Substitutions in an antibody Fv modelled against a Klebsiella nuclease

The target is an Rpn family recombination-promoting nuclease/putative transposase from the Klebsiella/Raoultella group, possibly a single domain of it: DDELRASHSDILYSLQTQAGEGYIYLLIEHQSSADRHMAFRLMRYAIAAMQRHLDKGHTQLPLVIPLLFYHGRVSPWPYPMCWLAGFADPDIARRIYGEDFPLINITSTP

The starting Fv, numbered sequentially along each chain, is: VH: EVQLQESGPSLVKPSQTLSLTCSVTGDSITFDFRSWIRKFPGNKLEYMGYILLGIITNYHPSLKSRISITRDTSKNQHYLQLSSVTTEDTATYYCANHLIPYWGEGTLVTVSA VL: DIVLTQSPATLSVTPGDSVSLSCRASQSVKSFFHWYQQKSHESPRLLIKYATTLDSGIPSRFSGSGSGTDFTLSINSVETEDFGMYFCQQSDIETSTFGGGTKLEIK

Structure prediction before any mutation:
């Protein structure tokens, strides 16, 4: 696992923000070709950090700031850094993931 | 090409507030660390602090009561305010990025009566 | 705070000598470690960024090595323009500090 990941390293920092405890997730990428879904990978790691925060007993989701520090050969970085841009229809994705999910409550009939 | 340029008064009287501006061209400051460094007359360097995303600040402990770093992304500028200055604050002030080691040209600020 | 201790404080050499300057950190430093040259009354000049990467325009006689807590700046065959102060810097998300410097002077 460490051998296969020698091209990058990651660090989670905790820090205080105006909204309470938050985090910076720093990914340092040394080599390899640019990953077209790097933003989604960063989002996945950010969500994992949010879950860990809740598991400690906090009641609110923390801000997690994902940062990519790219020290590889591809320049400039060729892909969007918004994970929603990876969907075939980003505008629909923004509505799905940025708005309320549907709730169909079958236990509330009169 | 990214360029950083400091501006502000070169002479400040004791007890006043030192105010400097950093203008950045060639890249957006929105998602990076905006910081200030100073060099004292004896060539000693001091990292003063940074602001990230407008909501996270980190200041040198000896300066925490007197320092404010702010930014305006619409002007692509960030700012230093250092209150209650004394002659010991005489230094060349540089704006910089916290993690990527490039600095502005620096501006000498002298604190004297 | 991470303390950077540079040694030696002064290094006297003859042009043509090869030298190594040391910077030791009190805690592990990731990859945000840099070396600077500072000549009298001049602004600091970046030499080595990220511990090992030579900055653009810096002669290849300069090199950097090390990781964790121990870092070395090497100058292969010192030239007369190399005399001056050298200092290290670390940056972490939480802190940034500078070393006290090593003076490289002509013997």
């Amino acid at each position: 696992d460490d051998e296969l990941r020698a091209s990058h390293s990651d660090i989670l920092y905790s820090l205080q923000t105006q909204a309470g405890e938050g985090y910076i997730y720093l990914l340092i990428e040394h080599q390899s070709s640019a990953d077209r879904h790097m933003a989604f990978r960063l989002m996945r790691y950010a969500i994992a950090a949010m879950q860990r925060h809740l598991d400690k007993g906090h009641t609110q989701l923390p801000l997690v700031i994902p940062l990519l520090f790219y020290h590889g050969r591809v320049s400039p970085w060729p892909y969007p850094m918004c994970w929603l841009a990876g969907f075939a229809d980003p505008d629909i994705a923004r509505r799905i993931y940025g708005e309320d999910f549907p709730l169909i409550n079958i236990t509330s009939t009169p | 090409e990214v360029q950083l340029q400091e501006s502000g008064p070169s002479l400040v009287k004791p007890s006043q507030t030192l105010s400097l501006t950093c203008s950045v061209t060639g890249d957006s400051i929105t998602f990076d660390f905006r910081s200030w460094i100073r060099k004292f007359p004896g060539n000693k360097l001091e990292y003063m602090g940074y602001i990230l995303l407008g909501i996270i600040t980190n200041y040198h402990p000896s300066l925490k009561s007197r320092i404010s770093i702010t930014r305006d992304t619409s002007k692509n500028q960030h700012y230093l305010q250092l209150s209650s200055v004394t002659t010991e604050d005489t230094a060349t002030y540089y704006c910089a990025n916290h993690l990527i080691p490039y600095w502005g040209e620096g501006t000498l600020v002298t604190v004297s009566a | 705070d991470i303390v950077l201790t540079q040694s030696p404080a002064t290094l006297s050499v003859t042009p043509g000598d090869s030298v190594s300057l040391s910077c030791r950190a009190s805690q592990s430093v990731k990859s945000f470690f840099h070396w600077y040259q500072q000549k009298s009354h001049e602004s600091p000049r970046l030499l080595i960024k990220y511990a090992t990467t030579l900055d653009s325009g810096i002669p290849s006689r300069f090199s950097g090595s090390g990781s964790g807590t121990d870092f070395t700046l090497s100058i292969n065959s010192v030239e007369t323009e190399d005399f001056g102060m050298y200092f290290c810097q670390q940056s972490d998300i939480e802190t940034s500090t500078f070393g006290g410097g090593t003076k490289l002077e002509i013997k």

All structures here are computer models, and the effects on binding are predicted by scoring their interfaces rather than measured.

The first variant is VH F33Y/VL T53I. VH F33 rests against target L67, while VL T53 only grazes target H71. The variant scores below the starting design and cannot be placed reliably on the target. A tyrosine hydroxyl may be costly beside a leucine, though either substitution could be responsible.

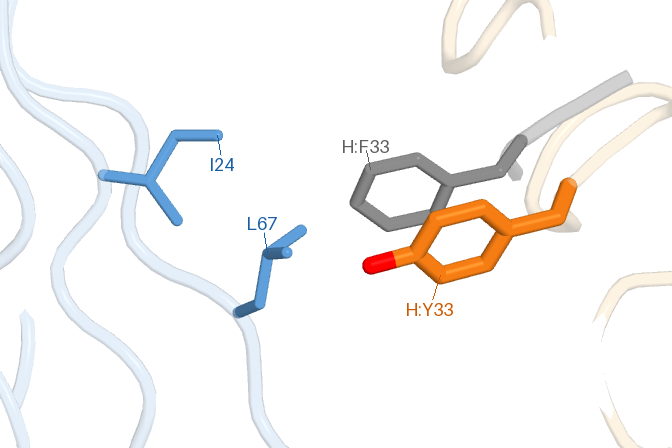
VH F33Y near target I24 and L67, overlaid on the earlier pose, with the old side chain gray, the new one orange and target residues blue. Here and below, any dashes link polar atoms that lie close in one sampled model; some don't hold up in repeat predictions, and the text doesn't count them.

VL I93D/E94V alters neighbors in CDR-L3. Both original residues lie against target Y13, and VL I93 also reaches target I24. Predicted binding is reduced, and the pose is uncertain. Aspartate plausibly suits this nonpolar patch poorly, since burying a carboxylate means stripping away its water.

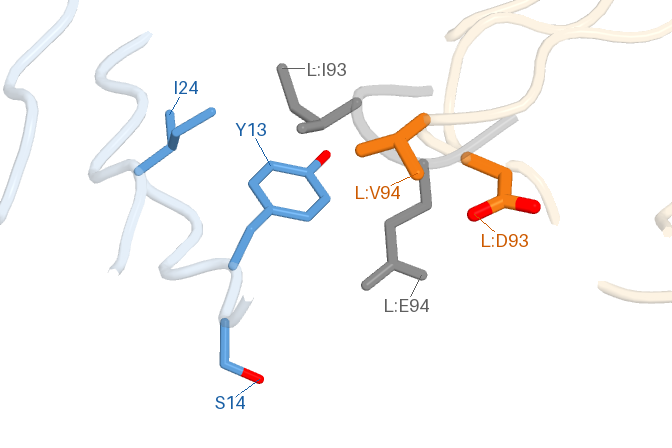
VL I93D/E94V overlaid on the earlier pose, with target Y13, S14 and I24.

In VH I55T/VL Y50L, the isoleucine being replaced brushes target Q18 and L63, and the tyrosine meets target F69 and H71. This variant is inferior by the score. No dependable pose emerges, but leucine may be a poor stand-in for a flat ring against those aromatic side chains.

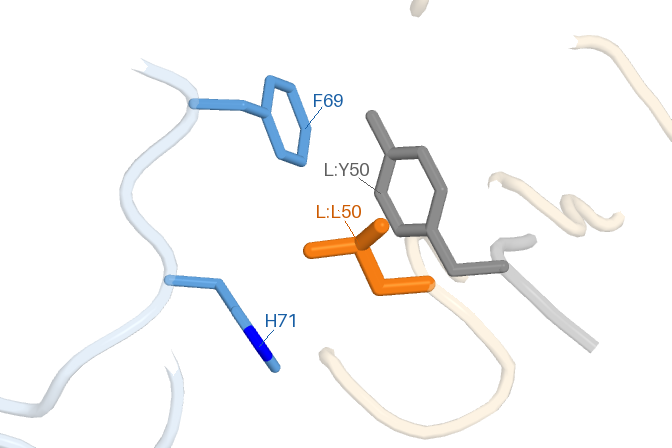
VL Y50L with target F69 and H71.

VH I55H/VL I93T replaces two isoleucines, the first lightly touching target Q18 and L63, the second lying on target Y13 and I24. Predicted binding is weaker than for the starting design. The placement is again unresolved; both replacements are more polar and may give up hydrophobic burial.

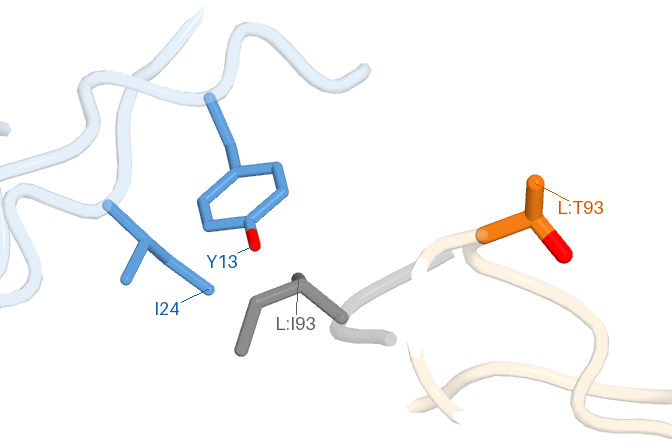
VL I93T overlaid on the earlier pose, with target Y13 and I24.

Next comes VH I56V/VL K30I, where VH I56 contacts target L15 and VL K30 contacts target I11. The pair is expected to enhance affinity and becomes the running best. VH V56 keeps target L15 and adds T17, while VH I55 gains a backbone-to-backbone hydrogen bond with target Q18. VL I30 stays on target I11, now without a charge. The smaller valine may let CDR-H2 settle closer, and isoleucine is a natural partner for isoleucine, but their contributions cannot be separated.

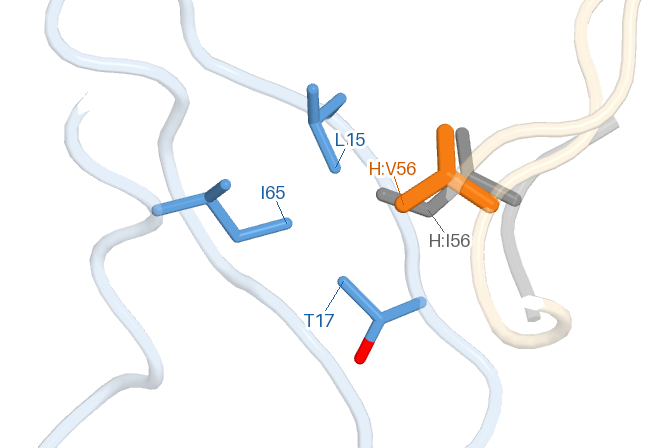
VH I56V with target L15, T17 and I65.

VH F33Y/VL I93F changes the residue on target L67 and the one spanning target Y13 and I24. It scores far below the running best, with no trustworthy pose. Both side chains grow, so crowding against the target's strands is a possible cause.

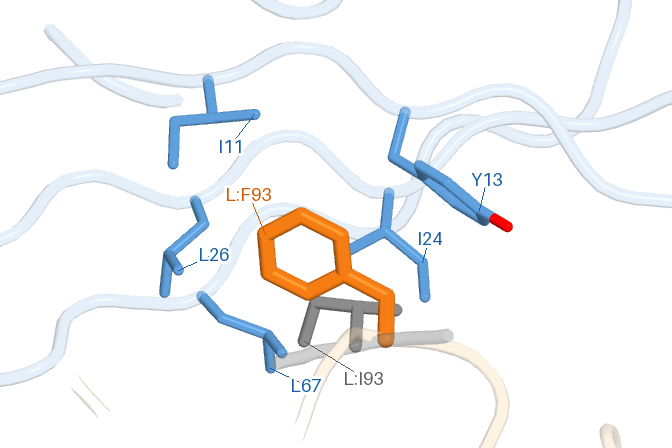
VL I93F with target I11, Y13, I24, L26 and L67.

VH G54R/VL I93R puts arginine in place of a glycine skimming target Q18 and of the isoleucine on target Y13 and I24. Predicted binding is reduced. The Fv shifts, leaving VH R54 without a stable partner and VL R93 just reaching target Y13. VH F33 now meets target Y13 and I24, and VH H98 hydrogen-bonds to target Y13. However, the backbone bond to target Q18 and the contact between VL I30 and target I11 are lost. The long, charged side chains apparently fit the earlier arrangement poorly.

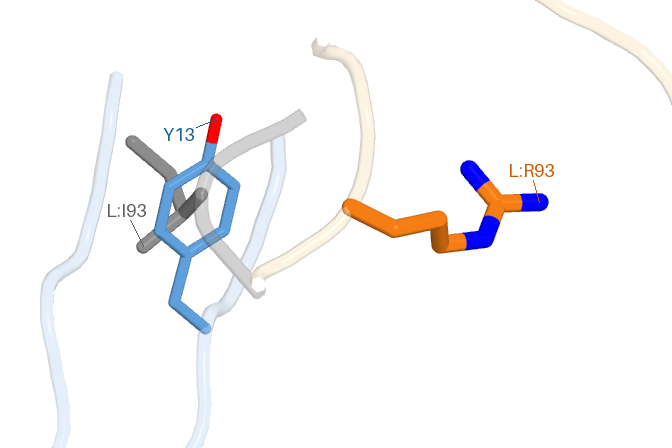
VL I93R with target Y13, the earlier binder overlaid on the new pose.

VH G54M/L99V changes two residues with only glancing contacts, to target Q18 and L67 respectively. The result is inferior by the score. VH M54 still only skims target Q18, VH V99 has no lasting contact, and VL I93 loses target I24. Methionine seems to add bulk without useful packing, while valine may be too short.

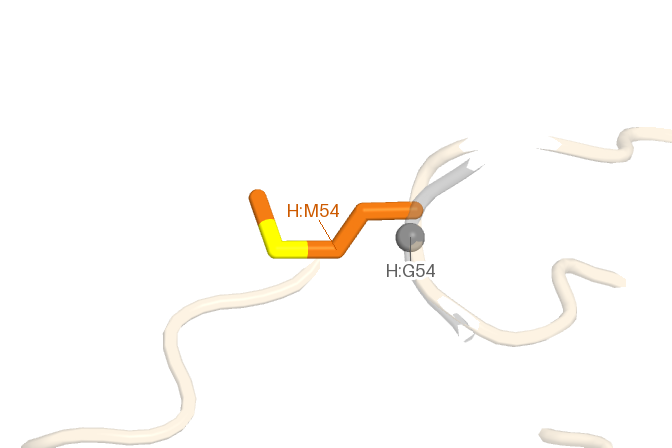
VH G54M, with no target residue close enough to be drawn.

VH F33Y/G54F modifies the ring on target L67 and the glycine near target Q18. Predicted binding is much weaker, and the model settles on no clear pose. Besides any cost of the hydroxyl, CDR-H2 may depend on glycine for a backbone shape that other residues adopt less easily.

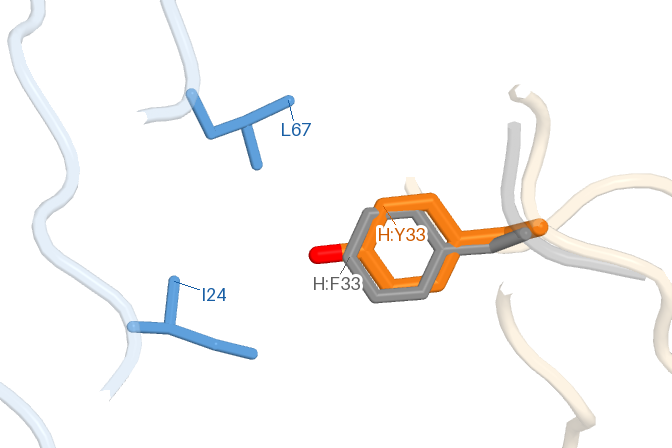
VH F33Y overlaid on the earlier pose, with target I24 and L67.

VH F33W/VL I93R returns to the positions facing target L67 and target Y13 and I24. The combination is expected to reduce affinity. Its placement is unreliable, but an oversized ring and a charge on a nonpolar surface are both plausible liabilities.

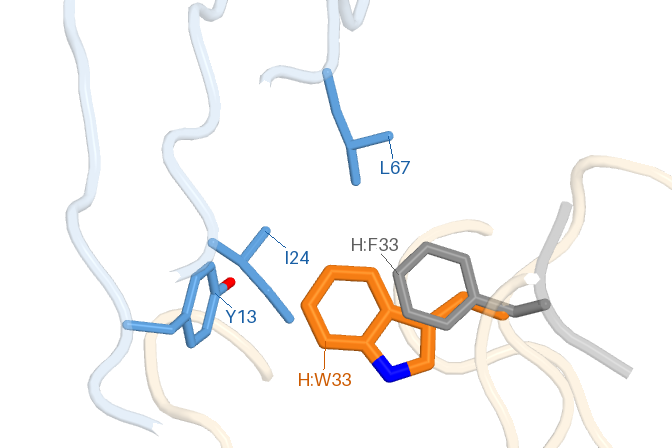
VH F33W with target Y13, I24 and L67.

In VH L53Y/VL F32Y, the outgoing leucine sits on target I65 and the outgoing phenylalanine on target F69. The variant scores well below the running best and lacks a credible pose. Each tyrosine brings extra size and a hydroxyl to a hydrophobic contact that may accommodate neither.

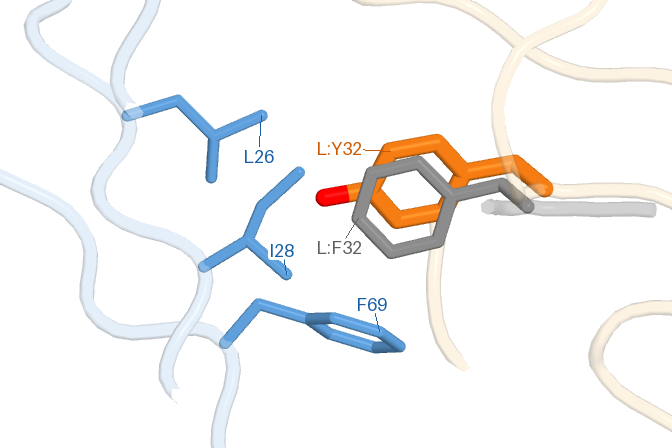
VL F32Y with target L26, I28 and F69.

VH F33L/VL S31I replaces the phenylalanine on target L67 and a serine at the edge of target I28 and F69. Predicted binding is improved, and this becomes the running best. VL I31 packs against target I28, which VL F32 now also contacts. VH L33 only grazes target L67, but VH L52 takes up that contact. Isoleucine probably supplies nonpolar surface that serine lacked, and a smaller residue at VH 33 may give its neighbors room.

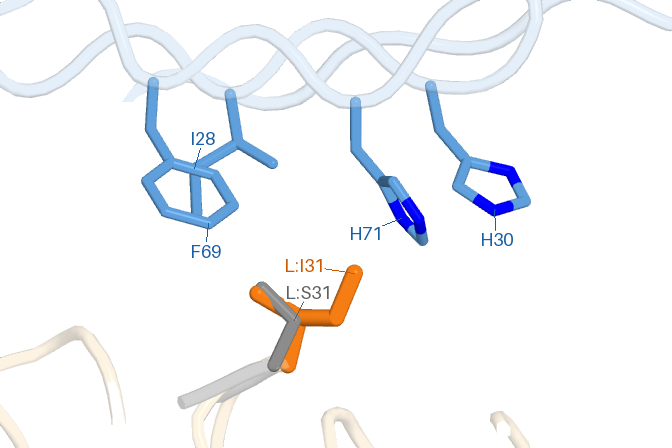
VL S31I with target I28, H30, F69 and H71.

VH L53F/VL F32Y changes the leucine on target I65 and the ring that now spans target L26, I28 and F69. Predicted binding is greatly reduced, with no well-defined pose. VL F32Y is common to this variant and the earlier one with VH L53Y, suggesting that its hydroxyl is poorly tolerated. Both also put a ring at VH 53, however, which could equally be the cause.

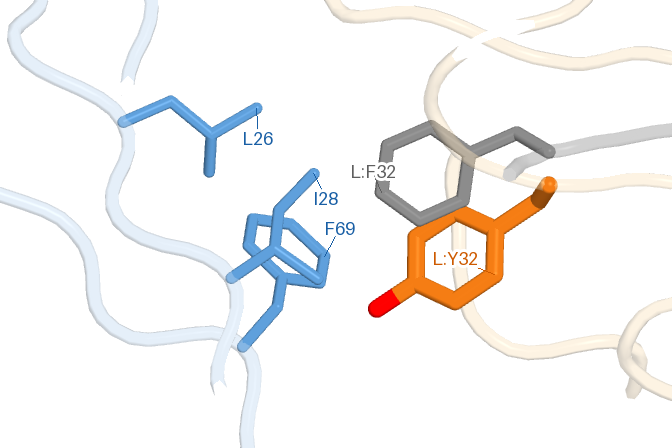
VL F32Y beside target L26, I28 and F69.

In VH L52F/VL E94L, the original leucine touches target I24, I65 and L67, and the glutamate lies against target Y13. This variant is superior by the score and takes over as the running best. VH F52 retains target I24 and I65, though not L67, while VL L94 keeps target Y13 and adds L15. Exchanging a charge for leucine likely extends the hydrophobic contact. Valine at VL 94 appeared in a lower-scoring variant, but it is shorter and was paired with VL I93D.

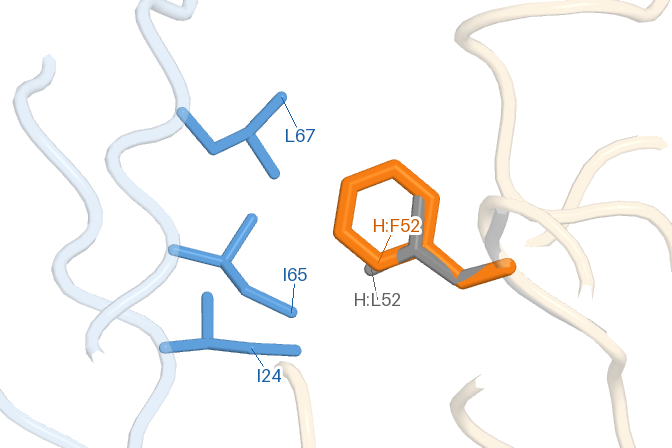
VH L52F with target I24, I65 and L67.

VL I31S/D92S introduces serine for the isoleucine on target I28 and H71 and for the aspartate on target Y13. Predicted binding is weaker, so the running best stands. The serines make only faint contact, VL S31 with target I28 and VL S92 with target Y13, and are probably too small to cover these surfaces.

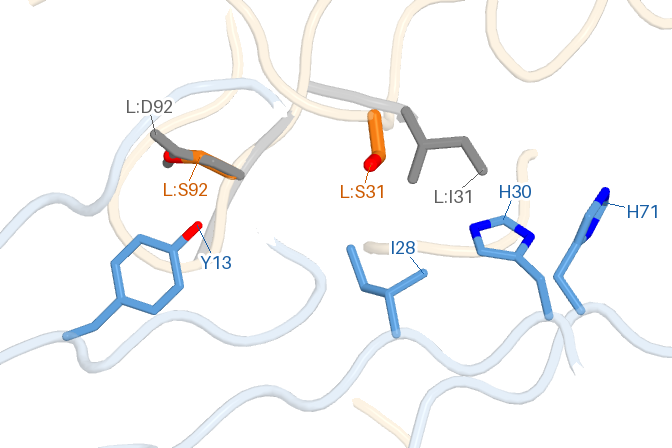
VL I31S/D92S with target Y13, I28, H30 and H71.

The best design overall carries VH F33L/L52F/I56V and VL K30I/S31I/E94L. It scores far above the starting design, and its modelled interface is moderately confident. Its sequence is: VH: EVQLQESGPSLVKPSQTLSLTCSVTGDSITFDLRSWIRKFPGNKLEYMGYIFLGIVTNYHPSLKSRISITRDTSKNQHYLQLSSVTTEDTATYYCANHLIPYWGEGTLVTVSA VL: DIVLTQSPATLSVTPGDSVSLSCRASQSVIIFFHWYQQKSHESPRLLIKYATTLDSGIPSRFSGSGSGTDFTLSINSVETEDFGMYFCQQSDILTSTFGGGTKLEIK

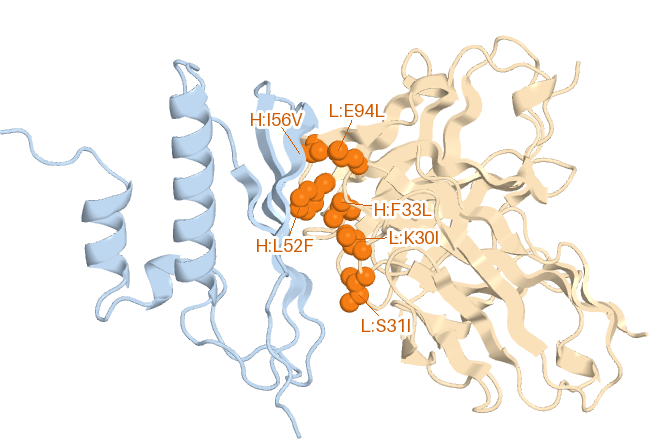
The final complex, with the target pale blue, the Fv pale orange and the side chains that differ from the start as orange spheres.

The predictions favor a binder that covers the target's hydrophobic strands with closely fitted nonpolar side chains. In VH, that means phenylalanine at 52 against target I24 and I65, leucine at 53 on target I65, and valine at 56 on target L15 and T17. VH I55 adds packing and a backbone hydrogen bond to target Q18. In VL, isoleucines at 30 and 31 cover target I11, I28 and H71, while the rings of VL F32 and Y50 meet target F69, with VL F32 also reaching target L26 and I28. Target Y13 is held by VL D92, I93 and L94, the latter pair extending to target I24 and L15.

The predictions disfavor tyrosine or tryptophan at VH 33, rings at VH 53, large residues in place of VH G54, polar replacements for VH I55, tyrosine at VL 32, leucine at VL 50, serine at VL 31 and 92, and charged, polar or aromatic replacements for VL I93. Because substitutions were always tested in pairs, these preferences are inferences, best supported where a position recurs with different partners, as VH 33 and VL 93 do.